Designing a minibinder for an archaeal Cas2

The target is the CRISPR-associated endoribonuclease Cas2, from Archaea.

Target sequence: MRRKYLVSYDITDQKRLGQIYKKMKGYGDALQYSVFICDLSDKEKIIMISELSHILNHSEDSVLIFDLGNSSSKYQDKIMSIGKVKKFEDRGAIII

Starting binder: NEEEEELVEIMMSFLLRMYRRNPNTAVAIIKAFERIDDEEVKKAAQELLSAIRKAKKSGSEKEVKKAMRKFVKVLLRVLSQ

Structure prediction before any mutation:
Amino acid sequence: MRRKYLVSYDITDQKRLGQIYKKMKGYGDALQYSVFICDLSDKEKIIMISELSHILNHSEDSVLIFDLGNSSSKYQDKIMSIGKVKKFEDRGAIII
Amino acid sequence: NEEEEELVEIMMSFLLRMYRRNPNTAVAIIKAFERIDDEEVKKAAQELLSAIRKAKKSGSEKEVKKAMRKFVKVLLRVLSQ
């Protein structure tokens, strides 16, 4: 099942910023330089998080990922479910 | 509860940073959340967008921060249901 995600980031280093932007262009569409909408399967989401986590400086950078709900036509009901916050990694400001 | 308040502060910190860096980034994020299609989220989003527009003229972010906190709380409540 595919879900729609809002990904927004604040990267302090210019080199890492470019790397993150390039990766995000492979996953979704830019709404603004640091804001993306992505239609992802569960596998693609896991891979994306792993790749971003590898690039981030976890003490300086921040990424928020919001689950906007099922990917479908513009008439779909979109309910973002974040549930309890759980860290995927011990080192970063990732995940809602 | 304590976990919910911590999440509110994390979201506030992130959104304020994005807003201060470039208000257009914050606007894009806020508009994306209107896609949830929930009337309370839409109302809070519009109030925050209005505050941002007014802050461009006044130069004060006081009302932006107030509306942003309300928006974050509404958003988290809707998402947790």

All structures and outcomes here come from comparing computed models, and none is measured.

1. With E3V/M18I, would the binder be predicted to hold the target more firmly? No, less firmly. In the starting design, binder Met18 on helix 1 rests against target Tyr9 and Asp10, while Glu3 has no steady partner. The variant has no reliable modelled placement, so its contacts cannot explain the loss. The starting design remains the template, the best so far, on which the next substitutions are made.

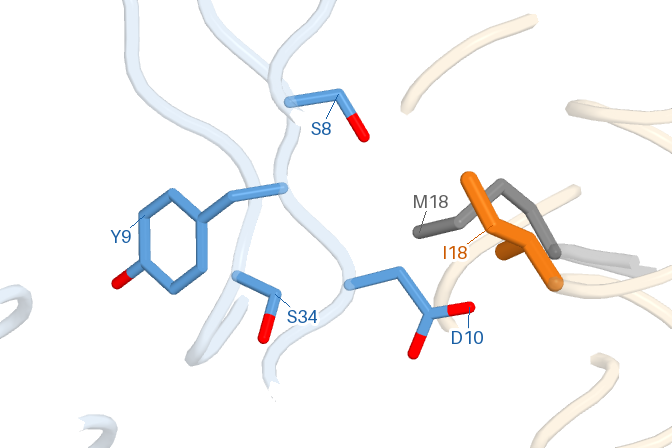
M18I beside target Ser8, Tyr9, Asp10 and Ser34, with the old side chain gray, the new one orange and target residues blue. Each close-up shows one of several predicted models, with close polar atoms joined by dashes; the text goes by what most predictions agree on, which may be fewer bonds.

2. Is binding expected to be better or worse after F14H/R69L? Better. Binder Phe14 on helix 1 lies against target Ser8, Tyr9, Ser62 and Leu64. Histidine still touches Ser8 and Leu64 and adds a hydrogen bond to Ser8, so a polar ring plausibly suits this partly polar patch. On helix 4, Leu69 meets target Ile96, where arginine has no steady contact. Either substitution may help, and both enter the template.

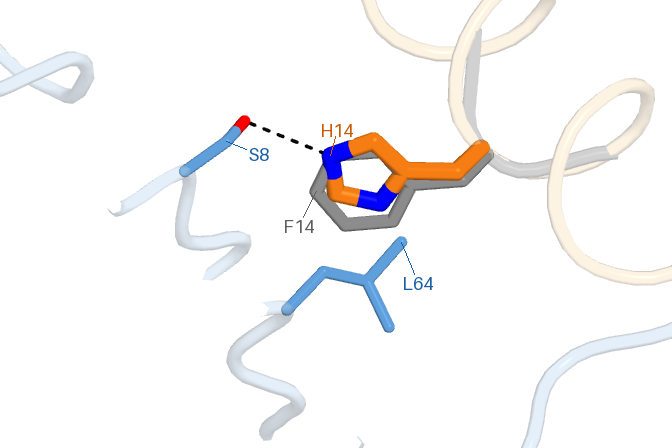
F14H with target Ser8 and Leu64, the old binder overlaid on the new pose.

3. Should the R17E/S80Y variant be predicted to bind worse than the template? Yes, far worse, with no dependable pose. Binder Arg17 on helix 1 forms a salt bridge with target Asp10, and glutamate would set one negative charge against another. That is a likely cause, although replacing the small loop residue Ser80, which touches target Tyr75, could also hurt.

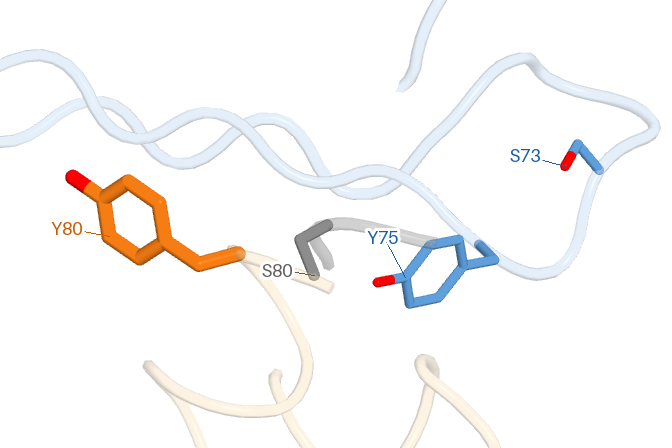
S80Y near target Ser73 and Tyr75.

4. Keep, cut or indifferent on R17Y/M18Q? Cut; predicted binding worsens greatly. Binder Arg17 and Met18 both contact target Asp10 in the template, and the variant cannot be placed with confidence. Tyrosine and glutamine are both uncharged, so the loss of arginine's salt bridge may be what matters.

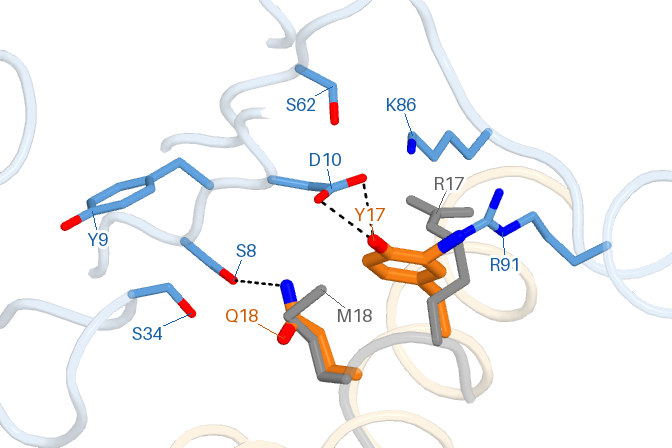
R17Y/M18Q with target residues including Tyr9, Asp10, Ser62 and Lys86.

5. If only predicted improvements count, does S13G/R21K qualify? It qualifies; modelled binding goes up. On helix 1, binder Ser13 hydrogen-bonds to the backbone of target Lys86 and touches Lys87 and Phe88, whereas glycine only grazes them. Lys21 preserves Arg21's salt bridge to target Asp10. Binder Glu9 gains a backbone hydrogen bond with Phe88, and Arg17 one to the Lys86 backbone, perhaps because glycine makes room. Both substitutions carry forward.

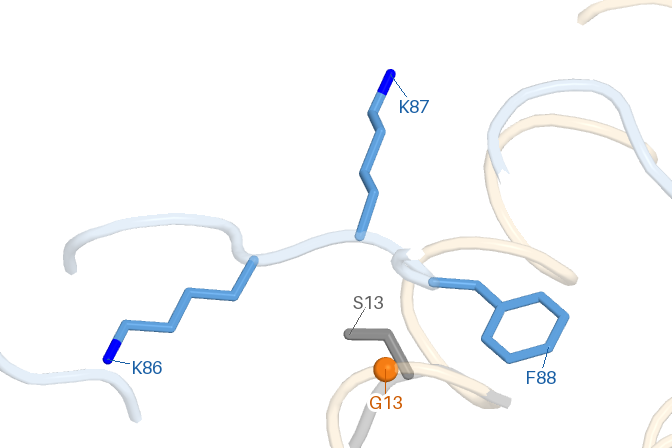
S13G beside target Lys86, Lys87 and Phe88.

6. What is the predicted verdict on E6R/H14S? Unfavorable: much weaker binding, with no trustworthy pose. Binder Glu6 on helix 1 pairs with target Lys87, which arginine would probably repel. Serine is presumably too short to replace the His14 ring against target Ser8, Tyr9 and Leu64. Either loss could be responsible.

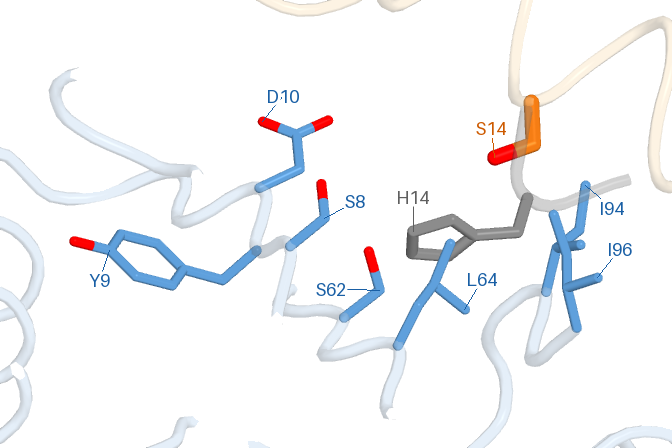
H14S with target residues including Ser8, Tyr9, Ser62 and Leu64.

7. With R17D/L69Q, would the modelled grip be firmer? No, far weaker, and the binder's position becomes uncertain. Aspartate trades binder Arg17's attraction to target Asp10 for likely repulsion. Glutamine also puts a polar group where binder Leu69 now touches hydrophobic target Ile94, so the blame cannot be assigned to one site.

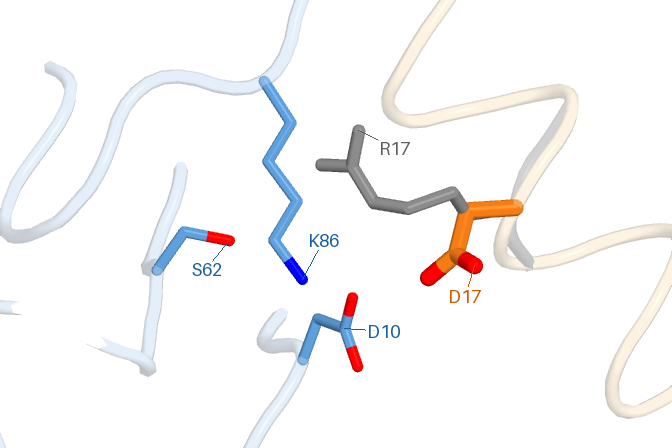
R17D near target Asp10, Ser62 and Lys86, the variant overlaid on the earlier pose.

8. Should the binder be expected to bind better or worse after E9D/L79M? Better. The shorter binder Asp9 loses glutamate's salt bridge to target Lys87 but still touches it and keeps the backbone bond with Phe88. In the binder's terminal loop, Met79 retains leucine's contact with target Lys78 but not Ile79. Binder Ile10 newly reaches target Leu64, yet the contacts do not clearly explain the gain. This design becomes the template.

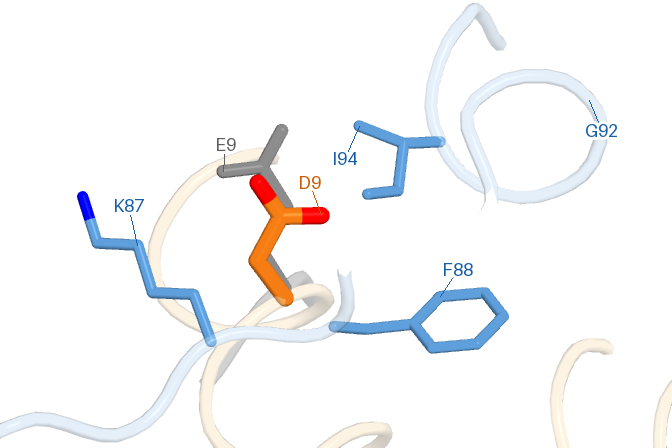
E9D with target Lys87, Phe88, Gly92 and Ile94.

9. Is R17E/M18N predicted to bind worse than the template? Yes, far worse, and no convincing pose emerges. Binder Arg17 and Met18 again give up their hold on target Asp10. Arg17 sits near the like-charged target Lys86, but removing that repulsion does not rescue the design. Every design replacing Arg17 fares badly, which suggests its salt bridge is important, though each has a second substitution.

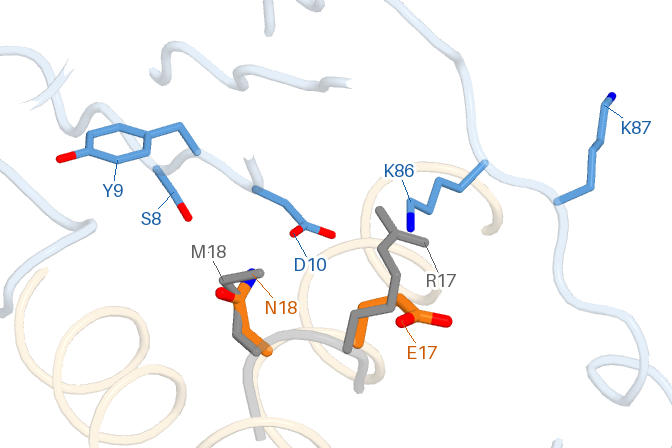
R17E/M18N with target residues including Tyr9, Asp10 and Lys86.

10. What is the call on F33L/S80P: keep, cut or indifferent? Keep; computed binding improves. Binder Phe33 on helix 2 covers target Leu6, Phe66 and Leu68, and the smaller leucine retains the first two. Pro80 gives up serine's contact with target Tyr75 and merely brushes residues 76 to 78. The binder shifts, losing the salt bridge from its Glu6 to target Lys87, while its His14 gains hydrogen bonds to target Ser62 and the Ser8 backbone. This reseating may explain the gain, and the template takes both substitutions.

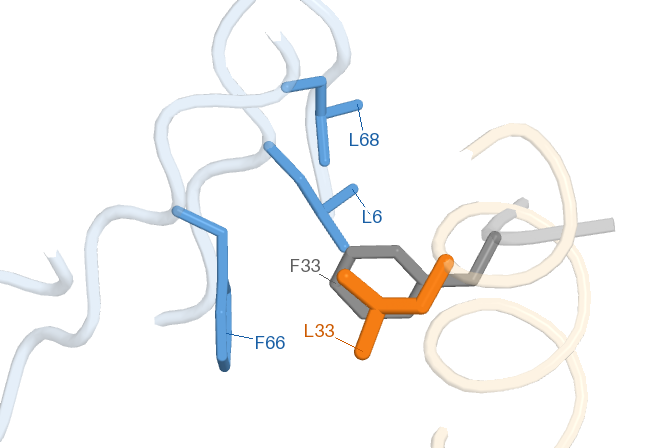
F33L against target Leu6, Phe66 and Leu68.

11. Does M18S/I29L qualify as a predicted improvement? It does; modelled binding rises. Binder Ile29 on helix 2 touches target Ser8 and Val35. Leucine, branching farther from the backbone, also reaches Leu6 and Phe66, probably filling this hydrophobic surface better. Binder Ser18 hardly touches target Asp10, so methionine's contact there appears dispensable, and binder Lys21 adds a hydrogen bond to the target Ile11 backbone. Both substitutions join the template.

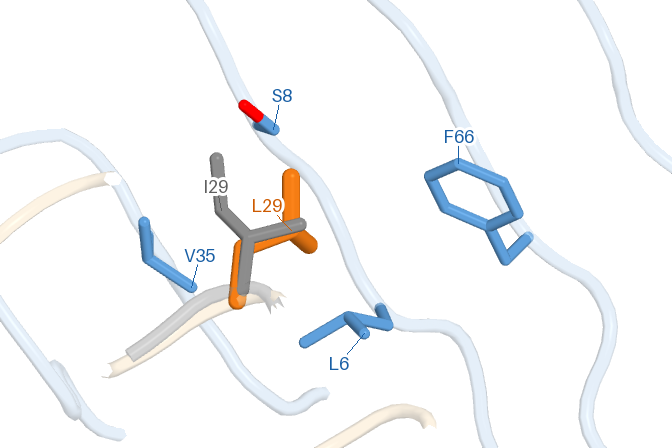
I29L with target Leu6, Ser8, Val35 and Phe66, the old binder overlaid on the new pose.

12. What is the binding verdict on D9R/T25S? Unfavorable: weaker predicted binding. By now binder position 9 has no steady contact as either aspartate or arginine. On helix 2, Thr25 rests on target Gln32, whereas serine hydrogen-bonds to Ser34 instead. The pose moves, separating binder Ile36 from target Leu68 and binder Met79 from target Phe66. The new bond apparently does not repay the lost hydrophobic contact.

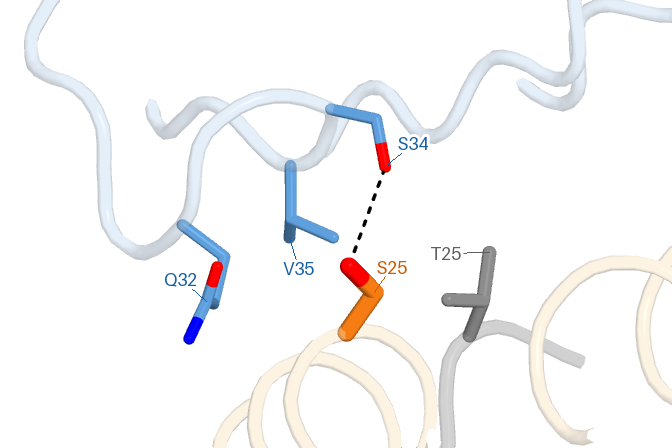
T25S near target Gln32, Ser34 and Val35.

13. With M11I/M12A, would the binder be expected to hold on more firmly? No, much less firmly. On helix 1, Ile11 keeps methionine's contacts with target Leu64 and Phe66 and adds Ile79, and Ala12 touches target Phe88 where Met12 has no steady partner. However, the binder shifts, and its His14 loses target Val63 and the hydrogen bond to Ser62. The added contacts seem not to offset disturbing His14.

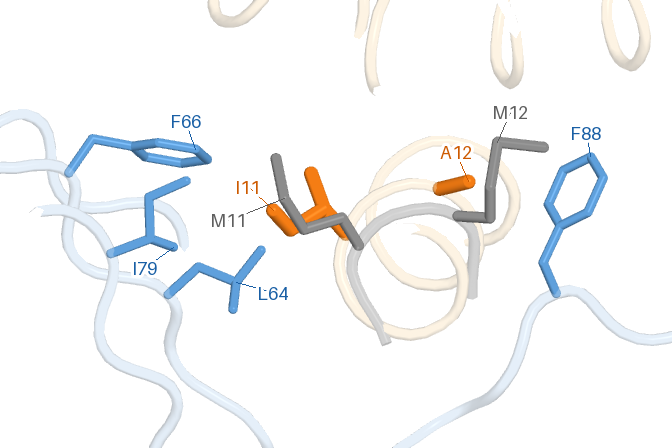
M11I/M12A with target Leu64, Phe66, Ile79 and Phe88, the old binder overlaid on the new pose.

14. Is predicted binding better or worse after A32G/P80N? Much worse. Binder Ala32 on helix 2 sets its methyl group against target Leu6, which glycine scarcely touches; glycine also tends to loosen helices. Asn80 only skims target Tyr75, and Pro80 has no steady contact. In the altered pose, binder Glu6 regains target Lys87, but binder Met11 loses target Leu64 and His14 loses target Ser62.

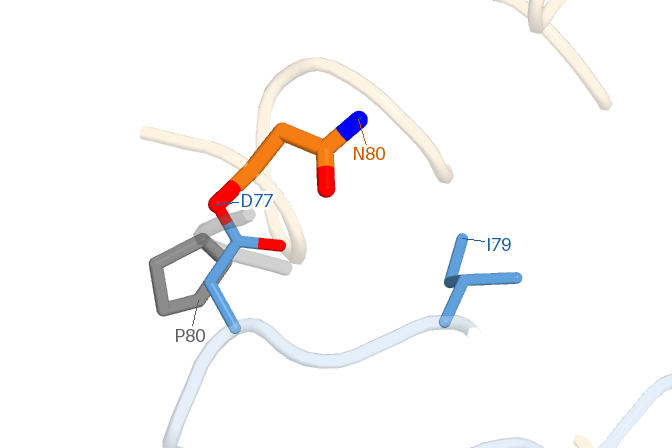
P80N near target Asp77 and Ile79, the old binder overlaid on the new pose.

15. Should E6D/L76I be expected to bind worse than the template? No, about the same. Neither binder Glu6 nor Leu76 on helix 4 has a steady contact in the template. Asp6 makes none either, and Ile76 just grazes target Ile79. Conservative substitutions at the margins seem to matter little, and the template stays unchanged.

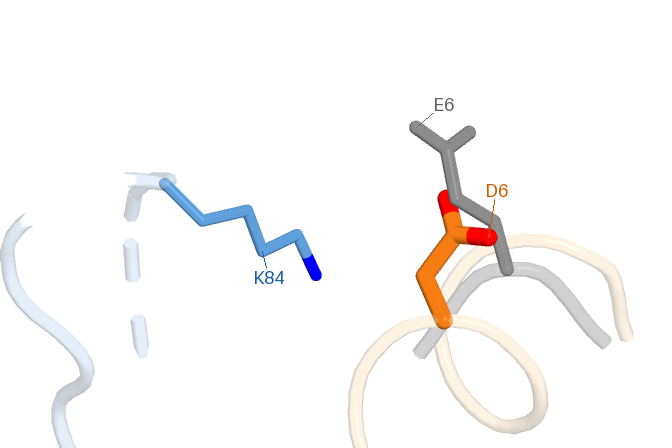
E6D near target Lys84.

16. Keep, cut or indifferent on A32G/M79P? Cut; predicted binding falls sharply. Binder Gly32 again all but loses target Leu6, and Pro79 abandons methionine's contact with target Phe66. The binder moves, and its Met11 leaves target Leu64 while its Lys21 loses the bond to target Ile11. Both designs with Gly32 suffer greatly, which implicates it without isolating it.

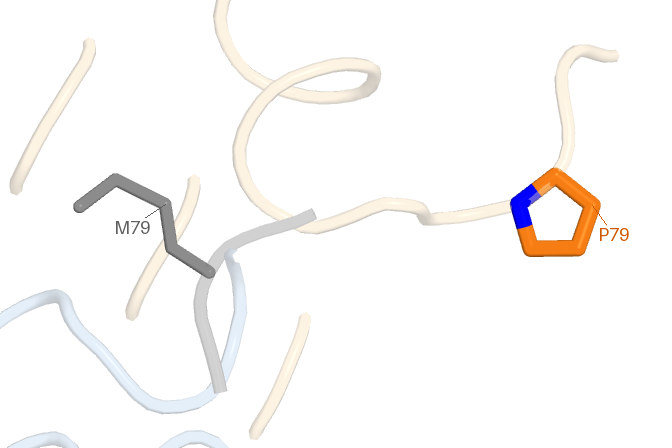
M79P, with no target residue close enough to be drawn.

17. If only gains in predicted binding count, does A32V/R35E qualify? It does not; modelled binding is essentially flat. Binder Val32 rests on target Leu6 as alanine does, and position 35 on helix 2 has no steady contact with either charge. The pose shifts, parting binder Leu29 from target Val35 and binder Ile36 from target Leu68. Valine appears tolerated, but the template is retained.

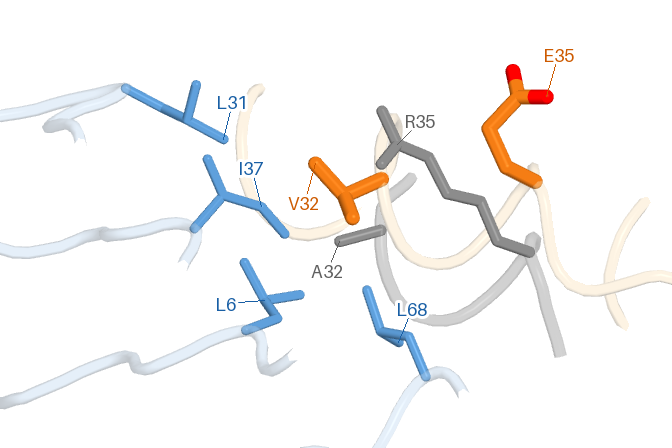
A32V/R35E with target Leu6, Leu31, Ile37 and Leu68.

The best design overall is design 11, which carries E9D/S13G/F14H/M18S/R21K/I29L/F33L/R69L/L79M/S80P. It has a confidently modelled interface and is predicted to bind far better than the starting binder.

Final binder: NEEEEELVDIMMGHLLRSYRKNPNTAVALIKALERIDDEEVKKAAQELLSAIRKAKKSGSEKEVKKAMLKFVKVLLRVMPQ

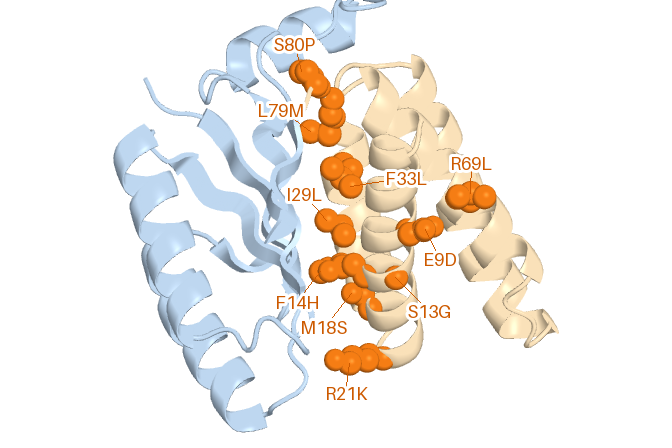
The final complex, with the target pale blue, the binder pale orange and side chains that differ from the start as orange spheres.

The predictions favor a binder that covers the target's hydrophobic strand surface and matches the polar edge beside it. At that edge, target Asp10 is best met by positive side chains, arginine at binder position 17 and lysine or arginine at 21. Position 14 suits histidine, whose ring lies on target Leu64 while hydrogen-bonding to Ser8 and Ser62.

The hydrophobic surface favors binder Met11 against target Leu64 and Phe66, leucines at 29 and 33 against Leu6 and Phe66, and alanine or valine at 32 against Leu6. Around these, binder Thr25, Ile36 and Met79 rest on target Gln32, Leu68 and Phe66, respectively.

The models disfavor designs with an acidic residue or tyrosine at binder position 17, serine at 14 or glycine at 32, as well as shifts that pull His14 from target Ser62. Because every design changes two residues at once, these preferences for single positions remain inferences.